A binder for this site on GTP cyclohydrolase 1 faces a mixed surface, where aromatic rings and methionines lie among acidic and basic side chains across strands, helices and loops. The chemical problem is to cover the nonpolar groups without leaving the neighbouring charges deprived of both water and partners. All structures and binding effects described here are computed rather than measured.

Target sequence: MDTQKIEAAVKMIIEAVGEDANREGLQETPARVARMYQEIFSGLGQTAEEHLSKSFEIIDDNMVVEKDIFFHTMCEHHFLPFYGRAHIAYIPDGRVAGLSKLARTVEVYSKKPQIQERLNIEVADALMDYLGAKGAFVVIEAEHMCMSMRGVRKPGTATLTTVARGLFETDKDLRDQAYRLMGL

Starting minibinder, 90 residues: LEEEKAEYYRVLGQAYVVMMSIAAMGPLRPADQRELNRGHAQFEALLIEYMMVRAEQGEQARREAEEGTRQAKRLLRALQRLERRVAAQR

Structure prediction before any mutation:
Amino acid sequence: MDTQKIEAAVKMIIEAVGEDANREGLQETPARVARMYQEIFSGLGQTAEEHLSKSFEIIDDNMVVEKDIFFHTMCEHHFLPFYGRAHIAYIPDGRVAGLSKLARTVEVYSKKPQIQERLNIEVADALMDYLGAKGAFVVIEAEHMCMSMRGVRKPGTATLTTVARGLFETDKDLRDQAYRLMGL
Amino acid sequence: LEEEKAEYYRVLGQAYVVMMSIAAMGPLRPADQRELNRGHAQFEALLIEYMMVRAEQGEQARREAEEGTRQAKRLLRALQRLERRVAAQR
């Protein structure tokens, strides 16, 4: 990541909006933003393969659900955050991920410019591709800060997206079971 | 430092879950809705502060992470009180 380029760009934005990049409150802002971008975009060029390949054998392929996985990411349309909860259900094919690895999967794909629909797809596909799940069903509820900037503040108002893969694509009873276990 | 950053984030996640639980209870009394709205604004401010603090190092970052954690815990407790009050009204 080119932090010097990020610093220069931030300074240009400050000047372009008509502020003094040299005033005390703004002098360190370019470097601060560059460090923040290093962290929040650290998932660029990465997948969840490292996290999901650390799996365990099991005998029973019962549905696994992890709910209320908090995430935050950057909306690629405005470079403003969106945040919310991811709920993951999957049907194992002889292997399960550790519970911390599901949250790490969401985190990897959250650490880059995103749209909610793509984040949802990438998490579901990672379970299929890297864990070898028979099915994955991922629900994302998120609030987008561009709505807050327009003065719309409605707690609990979230955009919901869902992605079903494998067994969940055609089995409504499995999807209903997953929703019940997610508390949705 | 890393422990305090992690605690800050964990408490934010808990606060968010409580806010969504309250919102899911349906229409709120106006005073309860205003309180939830204030809590939501506080949550967003703390999340933005967390995003800045997580990228920093040193003693100042430790102090900011500790202060953010304290504020997040106060918010969580206030939201939990609101959740109980709203639940009792159902």
């Amino acid at each position: 990541m080119d932090t010097q380029k990020i610093e220069a760009a931030v300074k240009m934005i400050i000047e372009a909006v008509g502020e003094d990049a040299n005033r005390e409150g703004l002098q360190e802002t370019p470097a601060r933003v560059a460090r923040m971008y290093q962290e929040i975009f650290s998932g660029l060029g990465q997948t969840a393969e490292e996290h999901l390949s650390k799996s365990f054998e099991i005998i029973d392929d019962n549905m696994v659900v992890e709910k209320d996985i908090f995430f935050h990411t950057m909306c690629e349309h405005h470079f403003l955050p969106f945040y919310g909860r991811a709920h993951i259900a999957y049907i194992p094919d002889g292997r399960v991920a550790g519970l911390s690895k599901l949250a790490r999967t969401v985190e990897v794909y959250s650490k880059k410019p995103q749209i909610q629909e793509r984040l949802n797809i990438e998490v579901a596909d990672a379970l299929m591709d890297y864990l070898g799940a028979k099915g994955a069903f991922v629900v994302i509820e998120a609030e987008h800060m561009c709505m807050s900037m327009r003065g719309v503040r409605k707690p609990g108002t979230a955009t919901l997206t869902t992605v079903a893969r494998g067994l969940f694509e055609t089995d409504k009873d499995l999807r209903d079971q997953a929703y019940r276990l997610m508390g949705l | 430092l890393e422990e305090e950053k992690a605690e800050y984030y964990r408490v934010l996640g808990q606060a968010y879950v409580v806010m969504m639980s309250i919102a899911a209870m349906g229409p709120l009394r106006p005073a309860d809705q205003r309180e939830l709205n204030r809590g939501h604004a506080q949550f967003e401010a703390l999340l933005i502060e967390y995003m800045m603090v997580r990228a920093e190092q040193g003693e100042q970052a430790r102090r900011e992470a500790e202060e953010g954690t304290r504020q997040a815990k106060r918010l969580l407790r206030a939201l939990q009180r609101l959740e109980r009050r709203v639940a009792a009204q159902r």

The binder meets the target mainly through its first and second helices. Each trial is compared with the baseline, the best design up to that point.

## Trial 1: position 52

With M to F at position 52, the binder is predicted to bind far better. The methionine, on helix 2, rests against target M36. Phenylalanine keeps that contact and also reaches R32 and V33 on the same target helix, while binder M51 gains contact with M36. The broad, rigid ring probably covers this helical surface more fully than a slender thioether can. F52 is carried forward.

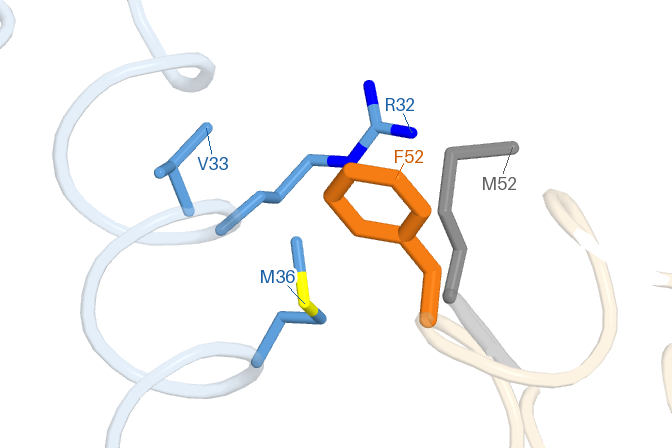
M to F at position 52 beside target R32, V33 and M36, with the old side chain in gray, the new one in orange and target residues in blue. Only one of the repeated predictions is pictured each time, with dashes for its possible hydrogen bonds; the description keeps to bonds found in a majority of the models.

## Trial 2: position 33

Substituting Q to M at position 33 is expected to leave the binder about as potent as the baseline. The glutamine, on helix 2, only grazes target P155, and methionine finds no lasting partner. A hydrogen bond appears between binder Y9 and the backbone of target F70, without evident benefit. The baseline stands.

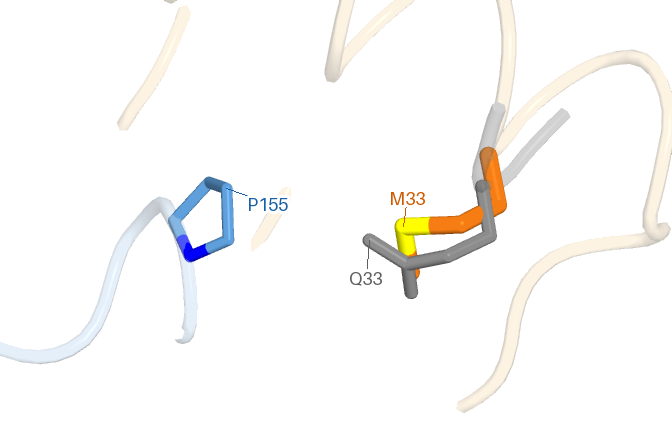
Q to M at position 33, with target P155.

## Trial 3: position 43

Should F to Y be introduced at position 43, modelled recognition of the target continues essentially unaltered. The phenylalanine, on helix 2, lies against target F70 and Y83, whereas tyrosine retains only Y83. This aromatic patch seems to tolerate the added hydroxyl without rewarding it. F43 is kept.

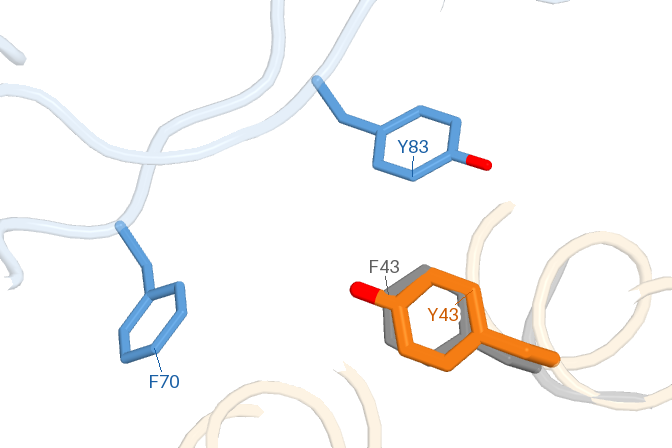
F to Y at position 43, with target F70 and Y83.

## Trial 4: position 40

When H to D at position 40 is put into the binder, predicted affinity falls. The histidine, on helix 2, hydrogen-bonds to target Y83 and E143 and touches P155. Aspartate stays against P155 but loses those bonds and brings a negative charge close to E143. Lost bonding and repulsion are the likely causes, and a new hydrogen bond from binder Y9 to the target F70 backbone does not compensate. H40 is kept.

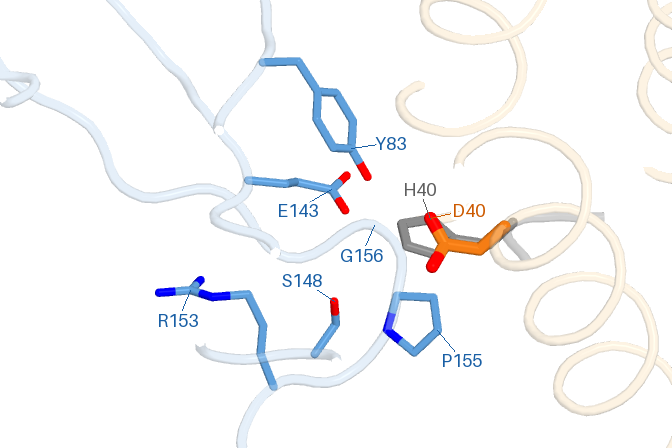
H to D at position 40, with target residues including Y83, E143 and P155.

## Trial 5: position 55

The computed consequence of A to M at position 55 is greatly weakened binding. Both side chains, at the end of helix 2, contact target R35 and E39. Elsewhere, binder M20 gains contact with target R85, and binder R54 loses its salt bridge to target E107. Methionine adds bulk without finding new partners, so it may crowd the target helix, although the contacts alone do not explain so large a loss. A55 is kept.

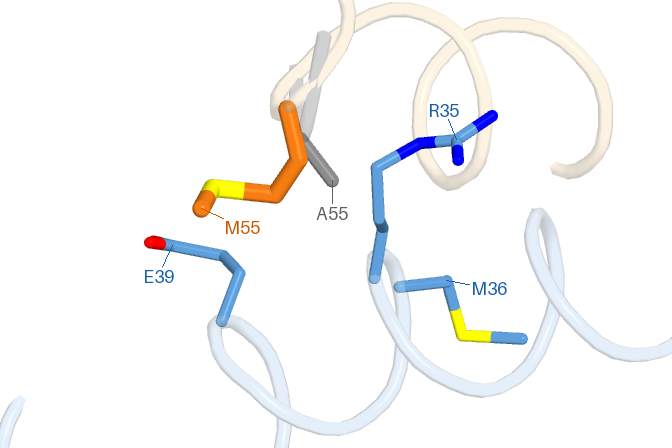
A to M at position 55, with target R35, M36 and E39.

## Trial 6: position 47

Under L to P at position 47, predicted affinity moves sharply downward. The leucine projects from helix 2 onto the rings of target F70, H72 and Y83. The variant cannot be placed reliably on the target, so its contacts are unknown. Proline lacks the amide hydrogen that a helix needs, and it plausibly distorts helix 2 while removing central packing. L47 is kept.

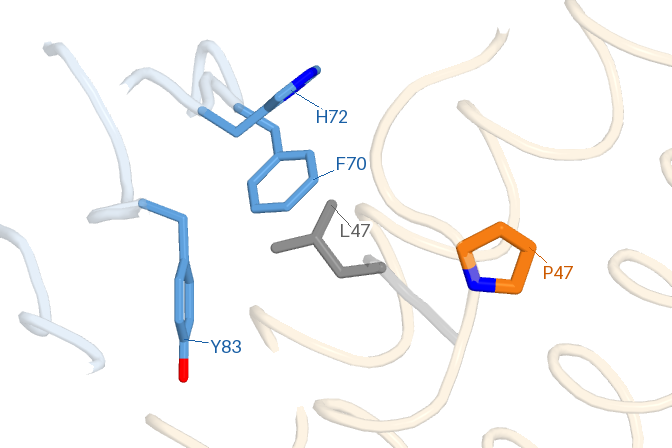
L to P at position 47, with the variant overlaid on the baseline pose beside target F70, H72 and Y83.

## Trial 7: position 54

As for R to A at position 54, the binder ends up with better predicted binding. The arginine, on helix 2, forms salt bridges with target E39 and E107 but also lies near the positive charge of target K111. Alanine only brushes E39, and binder M20 gains contact with target R85. The salt bridges may not repay the repulsion and the cost of ordering and desolvating a long, charged side chain. A54 joins F52 in the baseline.

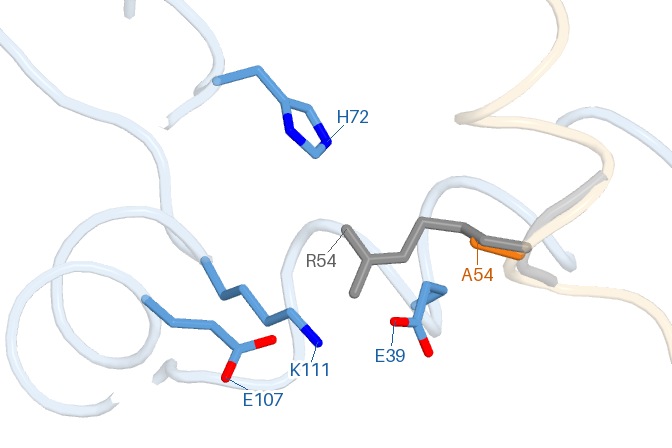
R to A at position 54, with target E39, H72, E107 and K111.

## Trial 8: position 1

Substituting L to N at position 1 leaves the binder's predicted potency about equal to the baseline's. Neither residue, at the binder's amino terminus, engages the target consistently, which probably explains why polarity matters little here. Binder A55 gains contact with target M36, with no apparent advantage. The substitution is not retained.

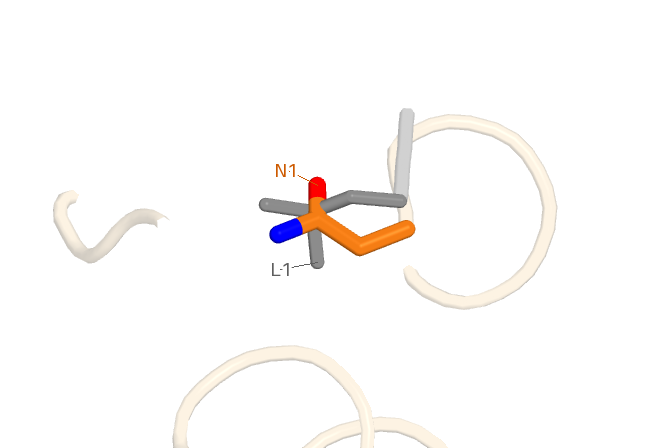
L to N at position 1, with no target residue near enough to be drawn.

## Trial 9: position 47

Should L to R be introduced at position 47, recognition of the target is predicted to deteriorate severely. Leucine's packing against target F70, H72 and Y83 has no dependable counterpart, because the variant's placement is uncertain. Unlike proline, arginine suits a helix. Together, the variants therefore suggest that this position needs a compact hydrophobic side chain as well as an intact backbone. L47 again stays.

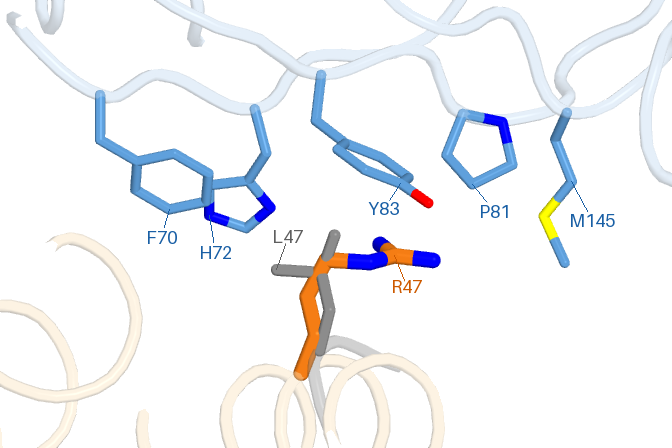
L to R at position 47, with target F70, H72, P81, Y83 and M145.

## Trial 10: position 16

When Y to T at position 16 enters the binder, computed affinity roughly holds. The tyrosine, on helix 1, spans target F70, Y83, G84 and R85, while threonine reaches only F70 and G84. Binder L47 loses contact with target F70, but binder L12 gains it. Binder M20 also meets target E141, and binder E44 hydrogen-bonds to target S148. This redistribution may offset the missing ring. Y16 is kept.

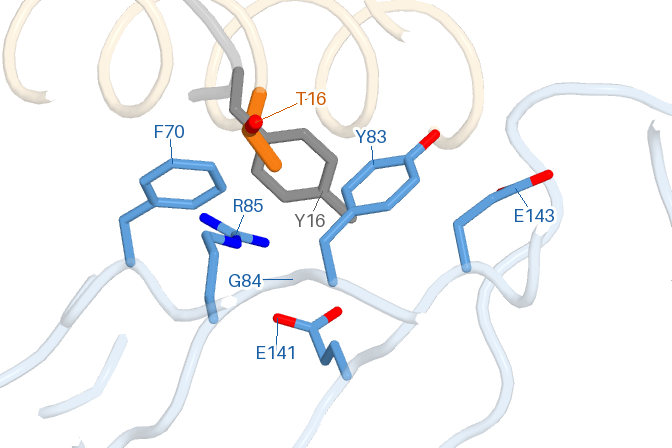
Y to T at position 16, with target residues including F70, Y83, G84 and R85.

## Trial 11: position 23

The predicted consequence of A to M at position 23 is broadly preserved binding. The alanine, on helix 1, has no persistent target contact, whereas methionine extends to G156 in a target loop. Such a peripheral contact may bury too little surface to pay for restraining a flexible side chain. The baseline is unchanged.

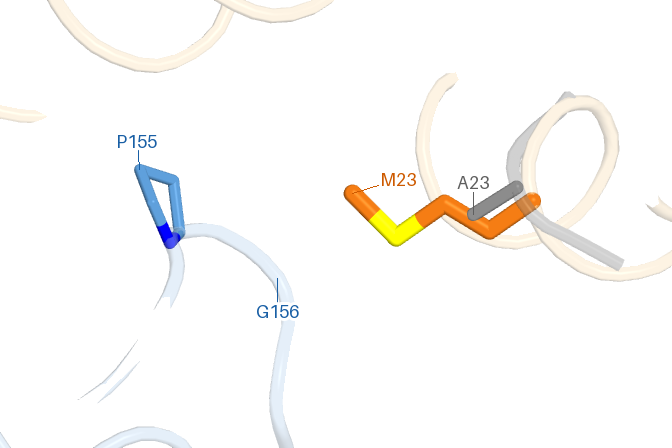
A to M at position 23, with target P155 and G156.

## Trial 12: position 20

Under M to R at position 20, modelled affinity moves upward. The methionine, on helix 1, lies against target R85 and G156. Arginine contacts target R85 and E141, forms a salt bridge with E143 and hydrogen-bonds to the G156 backbone. Binder Y16 also gains a hydrogen bond to target E141 and contact with E143, while binder H40 settles against target G156. A positively charged hydrogen-bond donor appears to suit these carboxylates and the adjacent loop better than a nonpolar chain does. R20 is carried forward.

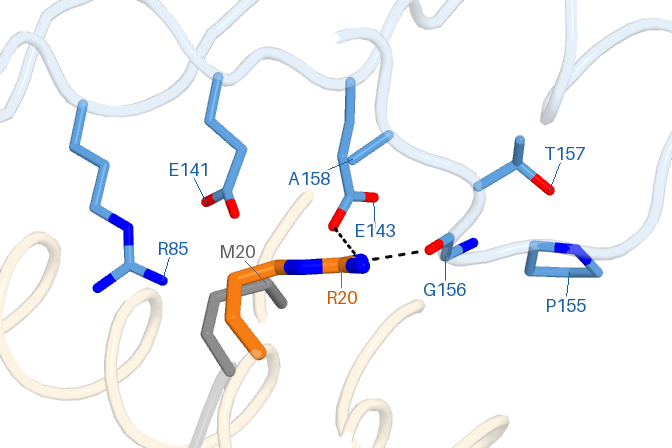
M to R at position 20, with target residues including R85, E141, E143 and G156.

## Trial 13: position 48

As for I to L at position 48, the binder is predicted to bind about as well as before. Both isomers reach from helix 2 to target M145, suggesting that this hydrophobic contact is insensitive to where the side chain branches. I48 is kept.

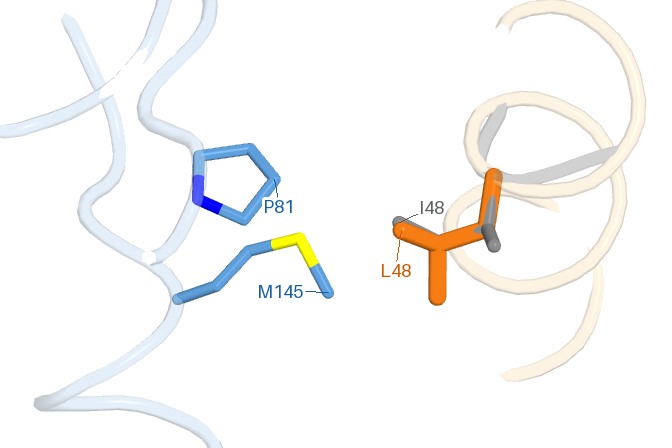
I to L at position 48, with target P81 and M145.

## Trial 14: position 12

Substituting L to F at position 12 is expected to render the binder less potent than the baseline. The leucine, on helix 1, skims target F70. Phenylalanine packs against it properly, but binder L47 loses its own contact with F70. The larger ring may disturb a better arrangement, though L47 loses the same contact without penalty in trial 10, so the explanation is incomplete. L12 is kept.

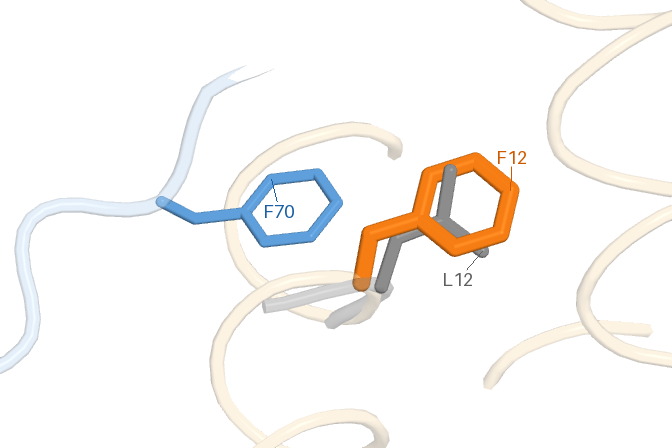
L to F at position 12, with target F70.

## Trial 15: position 44

Should E to A be introduced at position 44, predicted recognition deteriorates. The glutamate, on helix 2, hydrogen-bonds to target Y83 and S148 and lies against Y83 and M145. Alanine retains only a glancing contact with M145. Binder H40 also loses its hydrogen bonds to target Y83 and the G156 backbone, and binder R20 parts from target R85. The glutamate seems to support a polar network that outweighs its unfavourable proximity to target E143. E44 is kept.

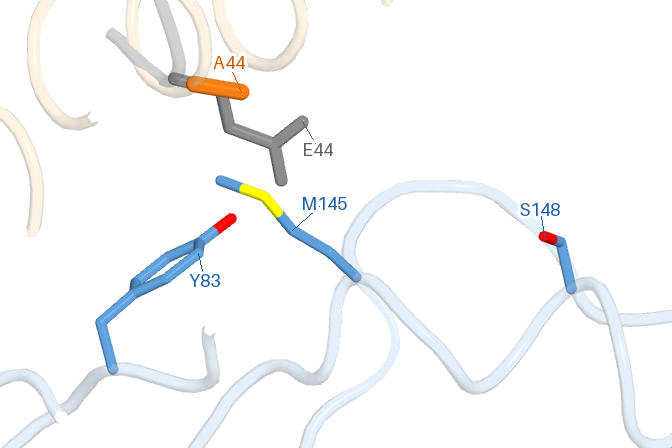
E to A at position 44, with target Y83, M145 and S148.

## The resulting design and the target's preferences

The best design combines M to F at position 52, R to A at position 54 and M to R at position 20. It is predicted to bind far better than the starting design, and its interface is modelled with confidence.

Final sequence: LEEEKAEYYRVLGQAYVVMRSIAAMGPLRPADQRELNRGHAQFEALLIEYMFVAAEQGEQARREAEEGTRQAKRLLRALQRLERRVAAQR

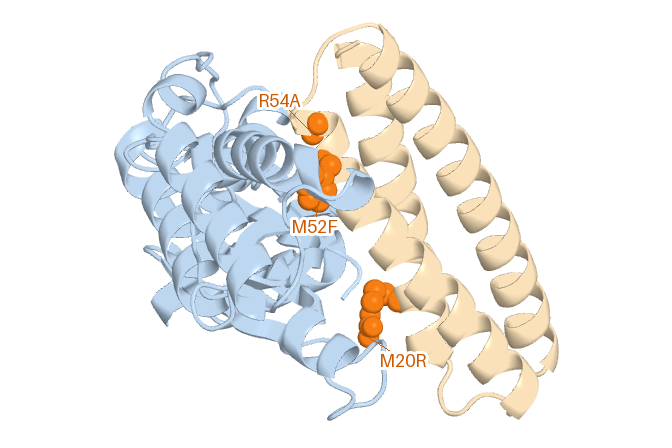
The whole final complex, with the target in pale blue, the binder in pale orange and side chains that differ from the start as orange spheres.

The predictions favor a hydrophobic centre with matched polar groups beside it. Binder L47 covers target F70, H72 and Y83, surrounded by binder Y9, Y16, F43, Y50 and M51. Of these neighbours, position 16 tolerates threonine and position 43 tyrosine, while the others are untested. Either isoleucine or leucine at position 48 serves against target M145. Facing the target helix, the preferred binder residues are an aromatic phenylalanine at position 52 and small alanines at positions 54 and 55.

Around target E143, the predictions favor arginine at binder position 20, together with the hydrogen bonding of binder H40 and E44. They disfavor proline or arginine at position 47, methionine's bulk at 55, aspartate at 40, alanine at 44 and phenylalanine at 12. The substitutions tried at peripheral positions 1, 23 and 33 offer no predicted gain.